A phenylalanine on a helix of arsenite methyltransferase from Candidatus Methanofastidiosa sat at the centre of this site, touched by three of the four helices of a 75-residue minibinder. All the structures and binding effects I describe were computed, not measured.

The target: MQNKKHWYDGKVYGVFIDPFIRDSRKCISSLIENGSTVVDIGFGTGSLVFFLSNKCESILGIEISKKMVDYANSIKEKNNFRNVRFIHSSAEDLSKITKEKFDYAIFSLSLHEMDTTSRQNSLQEVKKIANKVIIYDYLEKYNLDAIFVEFFAGINHFKNYRSFIKNGGVEALLRDNGFELEKKASHNRLFVIVKARCK

The starting binder: MTLDEIKAALVEVLDDDEFDAQRAADLIVEARIARNGQNPDSFDARLFEALFDDGGGDDETTRAAFESFRRRIRR

That residue was the target's Phe152, which formed a hydrophobic patch with Leu144, Ile147, Phe148 and Phe151. Every replacement was made in the binder, on the running best.

## Position 62

The first mutant had valine in place of Thr62, a helix 4 residue lying against the target's Phe151 and Phe152. Predicted affinity fell, and the starting design stayed. The mutant could not be placed reliably. Since valine nearly matches threonine in shape, the hydroxyl probably mattered.

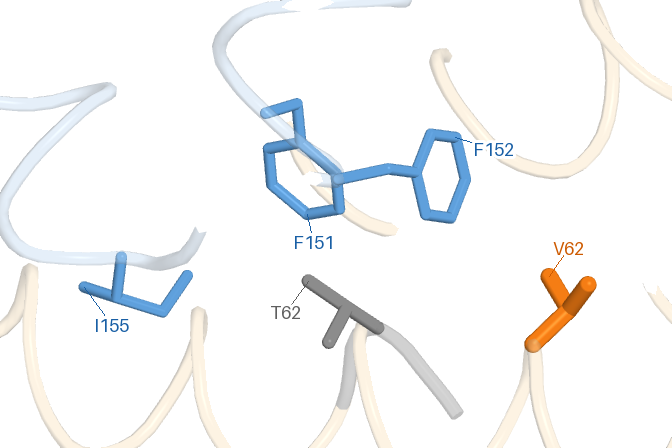
Valine (orange) in place of Thr62 (gray), overlaid on the earlier pose, with target Phe151, Phe152 and Ile155 (blue). These views use one predicted model apiece and draw its polar contacts as dashes; only those that persist from model to model count as bonds in the text.

## Position 50

Next came serine in place of Ala50, which touched the target's Lys11 and Val12 from helix 3. This mutant outperformed the start in silico and became the running best. Serine only grazed the target's Val12 and Phe16. Elsewhere, binder Ala31 and Arg35 gained contact with target Phe148, while binder Arg32 lost its salt bridge to target Asp145, so the benefit may have been indirect.

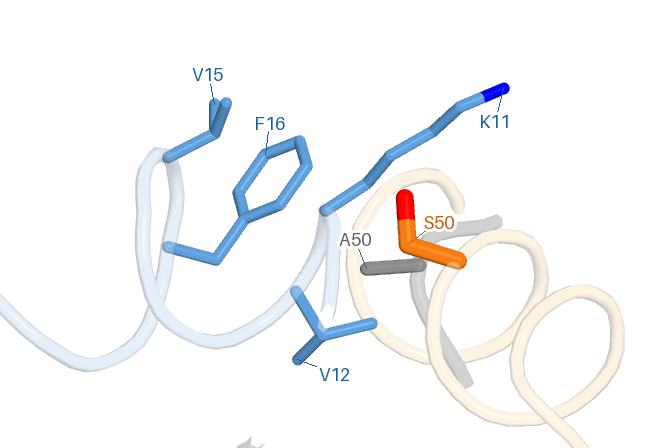
Serine in place of Ala50, with target Lys11, Val12 and Phe16.

## Position 65

With leucine in place of Ala65, which met the target's Phe151 and Phe152 from helix 4, predicted affinity was far lower. No dependable complex emerged, and alanine stayed. There was probably too little room beside those rings.

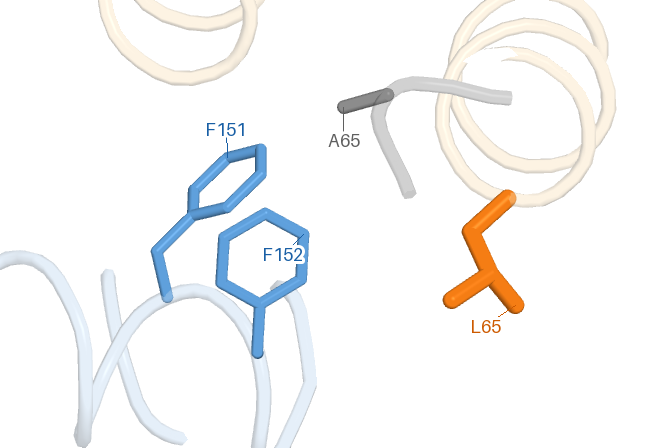
Leucine in place of Ala65, overlaid on the earlier pose, with target Phe151 and Phe152.

## Positions 25 and 57

This mutant combined methionine in place of Ala25 with asparagine in place of Gly57. The helix 2 alanine had touched target Phe151, and the loop glycine had hydrogen-bonded to target Phe152, backbone to backbone. The modelled interface deteriorated sharply, leaving no credible placement. Crowding or loop strain could have been responsible.

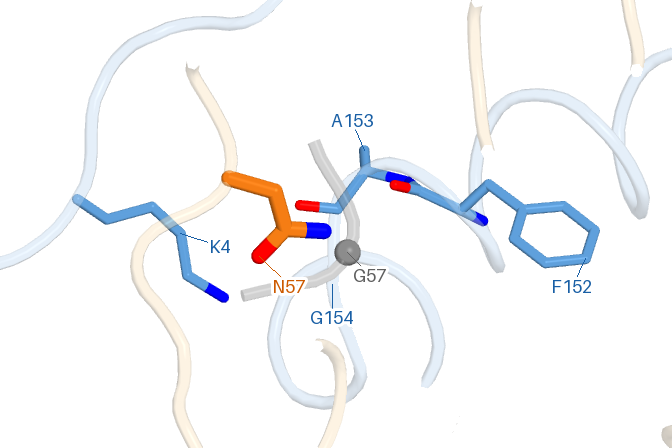
Asparagine in place of Gly57, overlaid on the earlier pose, with target Phe152, Ala153 and Gly154.

## Positions 17 and 58

Two loop charges went together, with asparagine in place of Asp17 and serine in place of Asp58. The former aspartate had a salt bridge to target Lys166, and the latter brushed target Asn3. Predicted affinity was essentially unchanged, so the running best stood. Asparagine only skimmed the target's Arg162 and Lys166, and serine found no lasting partner, suggesting that the bridge contributed little.

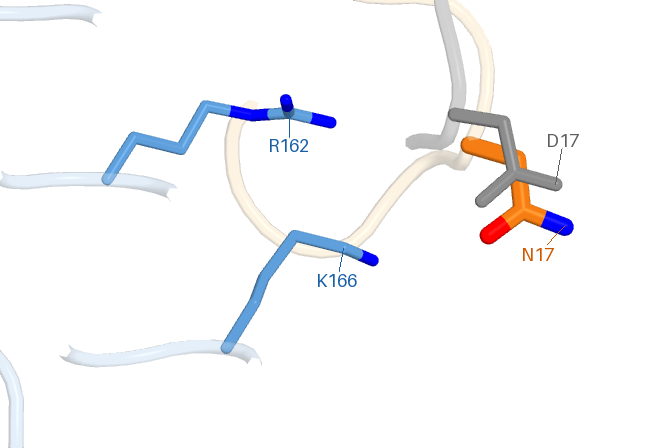
Asparagine in place of Asp17, with target Arg162 and Lys166.

## Position 16

Then came threonine in place of Asp16, a loop residue whose backbone hydrogen-bonded to target Arg162. The mutant underperformed in silico and was dropped. That bond survived, but binder Ala31 and Arg35 lost touch with target Phe148, perhaps outweighing contacts gained elsewhere.

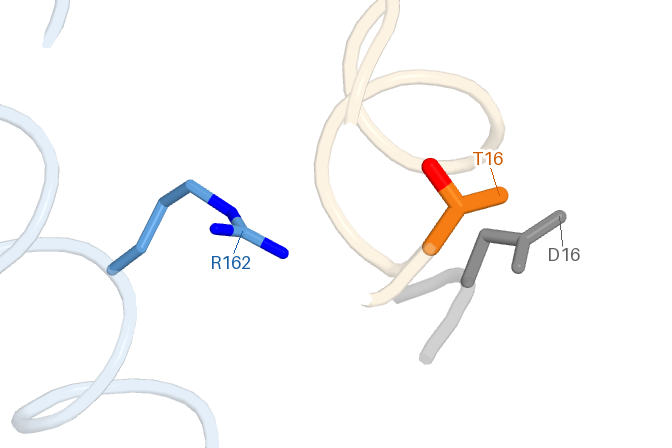
Threonine in place of Asp16, with target Arg162.

## Positions 18 and 25

Here the binder took asparagine in place of Glu18, a loop residue grazing target Arg162, and asparagine in place of Ala25, beside target Phe151. Predicted affinity fell steeply, and the binder's position became uncertain. A polar amide may have suited that ring poorly, though neither replacement was tested alone.

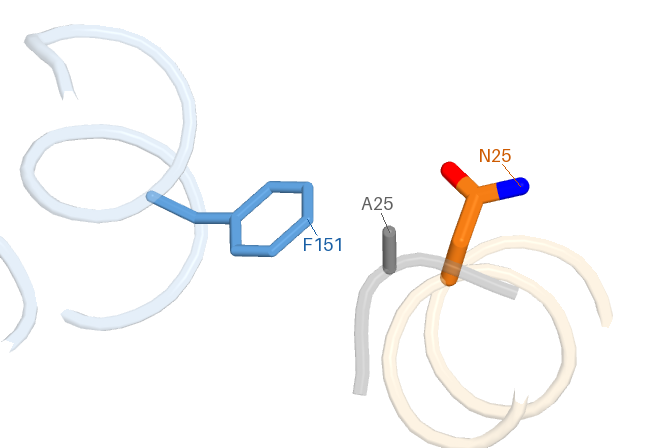
Asparagine in place of Ala25, with target Phe151.

## Position 28

What about methionine in place of Ile28? From helix 2, the isoleucine nestled among the target's Ile147, Phe148, Phe151 and Phe158. The replacement was predicted to diminish binding greatly, and gave no trustworthy complex. Both side chains are hydrophobic, so the pocket probably favored isoleucine's compact, branched shape.

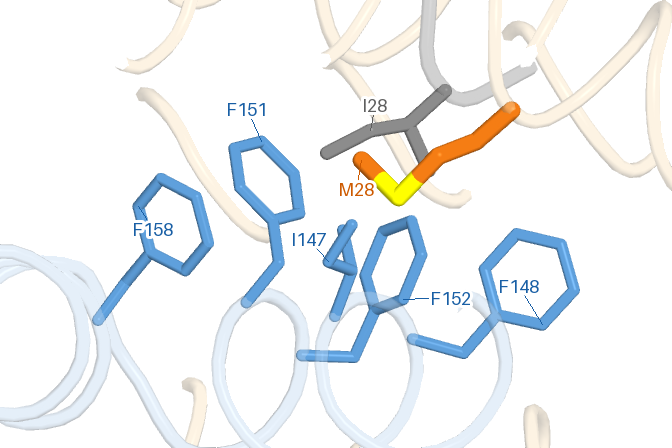
Methionine in place of Ile28, with target Ile147, Phe148, Phe151, Phe152 and Phe158.

## Position 54

Helix 3 received glutamate in place of Asp54, which had touched target Val12 and hydrogen-bonded to its backbone. Predicted affinity rose, making this the running best. Yet glutamate merely brushed target Lys11, while binder Leu3 picked up target Leu144. These contacts offered no clear explanation.

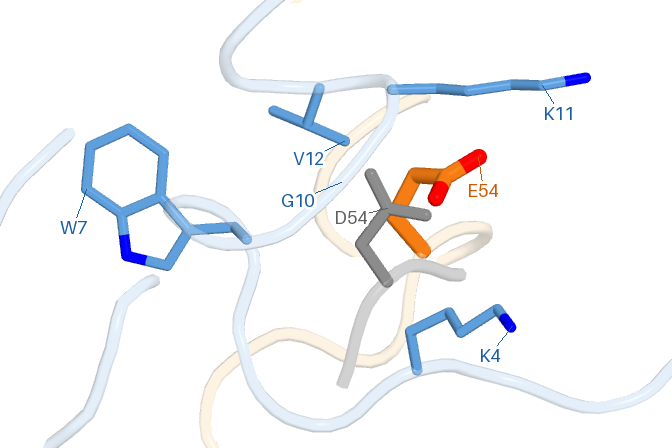
Glutamate in place of Asp54, with target Gly10, Lys11 and Val12.

## Positions 25 and 54

The next mutant carried tyrosine in place of Ala25, against target Phe151, and methionine in place of Glu54, near target Lys11. It underperformed badly in silico, with no reliable placement. Crowding at position 25 was again plausible, but so was a cost from the lost charge.

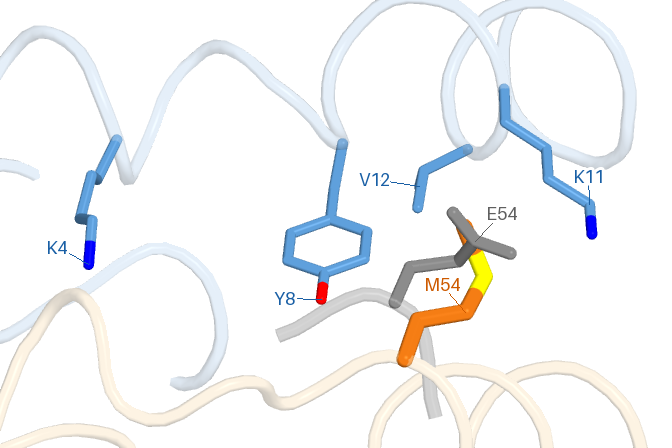
Methionine in place of Glu54, with target Lys4, Tyr8, Lys11 and Val12.

## Positions 15 and 50

Valine in place of Asp15 came with isoleucine in place of Ser50. The aspartate, ending helix 1, had a backbone hydrogen bond to target Lys166; the serine had no stable contact. Predicted affinity was much lower, and no convincing complex formed. Branching near the backbone may have unsettled either helix.

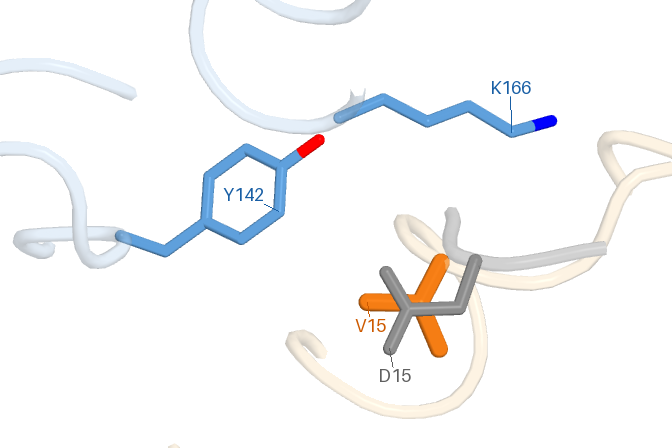
Valine in place of Asp15, with target Tyr142 and Lys166.

## Positions 13 and 47

Another pair put alanine in place of Val13, a helix 1 residue without a regular target partner, and tyrosine in place of Leu47, which met target Val12 from helix 3. The modelled interface improved, and both were carried forward. Alanine remained disengaged and tyrosine touched the same valine, leaving the gain unexplained.

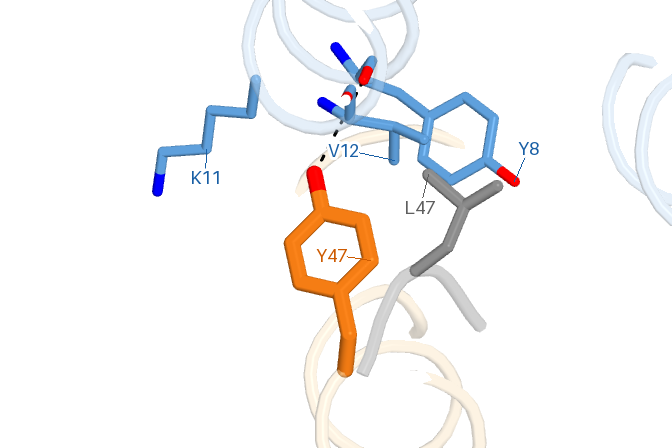
Tyrosine in place of Leu47, the old binder overlaid on the new pose, with target Tyr8, Lys11 and Val12.

## Position 19

Now to leucine in place of Phe19, a loop residue spanning the target's Ile155, Phe158, Lys159 and Arg162. Predicted affinity fell a long way, so phenylalanine stayed. Of those partners, leucine kept only Phe158 and Arg162. The broad ring apparently covered a surface that leucine could not.

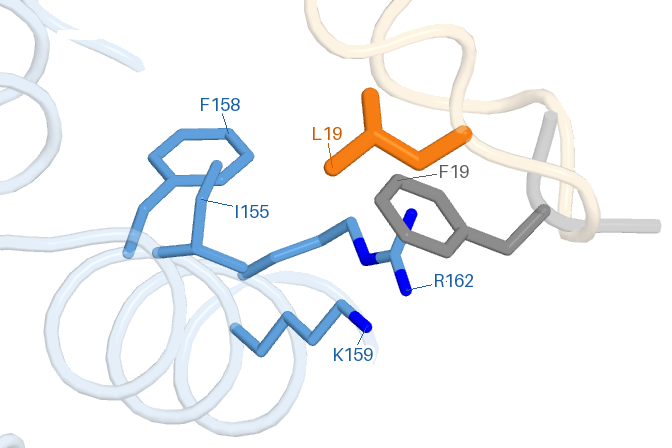
Leucine in place of Phe19, with target Ile155, Phe158, Lys159 and Arg162.

## Positions 32 and 43

This mutant had alanine in place of Arg32, which leaned on target Phe148 from helix 2, and tyrosine in place of Phe43, a helix 3 residue lacking a persistent contact. Together they were predicted to boost binding, and entered the running best. Alanine kept its contact, tyrosine reached target Phe16, and binder Ala31 and Arg35 gained target Leu144. Either the aromatic contact or a closer fit of helix 2 could have helped.

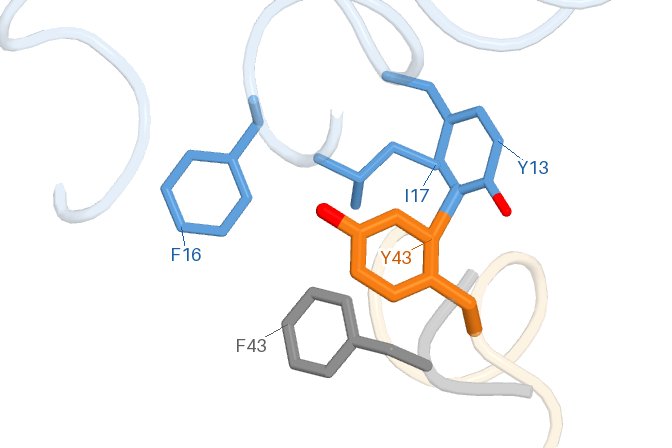
Tyrosine in place of Phe43, the old binder overlaid on the new pose, with target Tyr13, Phe16 and Ile17.

## Positions 14 and 57

Glutamine in place of Leu14 accompanied methionine in place of Gly57. On the target, the helix 1 leucine had touched Tyr142 and Phe158, with a backbone hydrogen bond to Arg162, while the glycine had bonded to the backbones of Phe152 and Ala153. Predicted affinity was lower, and neither was kept. The binder shifted: glutamine made backbone bonds to target Arg162 and Lys166 but lost the rings, and methionine touched target Phe152 without the glycine's bonds. Either loss might explain the decline.

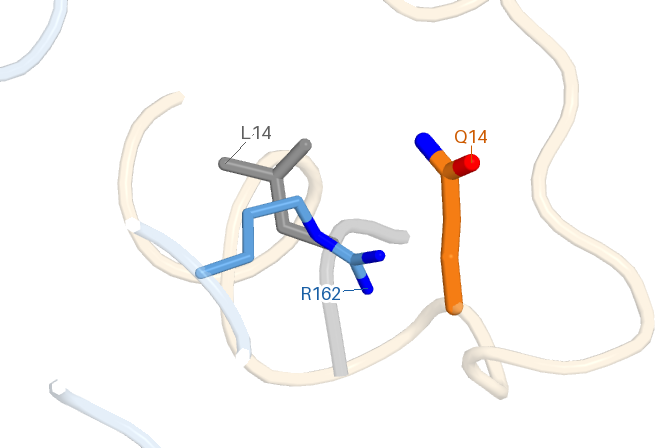
Glutamine in place of Leu14, the old binder overlaid on the new pose, with target Arg162.

## What the predictions favored

The overall best carried Ala13, Ala32, Tyr43, Tyr47, Ser50 and Glu54. It far outperformed the start in silico, with a confidently modelled interface.

Its sequence: MTLDEIKAALVEALDDDEFDAQRAADLIVEAAIARNGQNPDSYDARYFESLFDEGGGDDETTRAAFESFRRRIRR

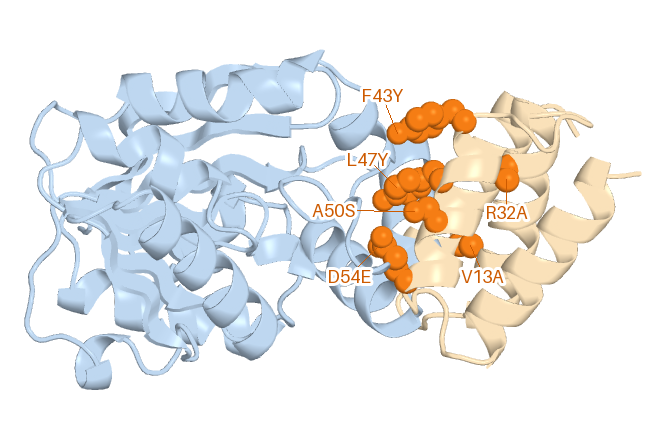
The final complex, with the target pale blue, the binder pale orange and side chains differing from the start as orange spheres.

So what did this target want? The predictions favored closely fitted side chains on its hydrophobic patch: in the binder, branched Ile28, aromatic Phe19, small Ala65 and hydroxyl-bearing Thr62. Paired replacements suggested, less firmly, keeping Ala25 small, Leu14 hydrophobic and Gly57 for its backbone bonds.

Around that core, they favored serine at binder position 50, glutamate at 54, and tyrosines at 43 and 47, though each tyrosine arrived with an alanine replacement. The salt bridge from binder Asp17 seemed dispensable. What they argued against was adding bulk beside the target's Phe151 and Phe152, or assuming that one hydrophobic side chain could stand in for another.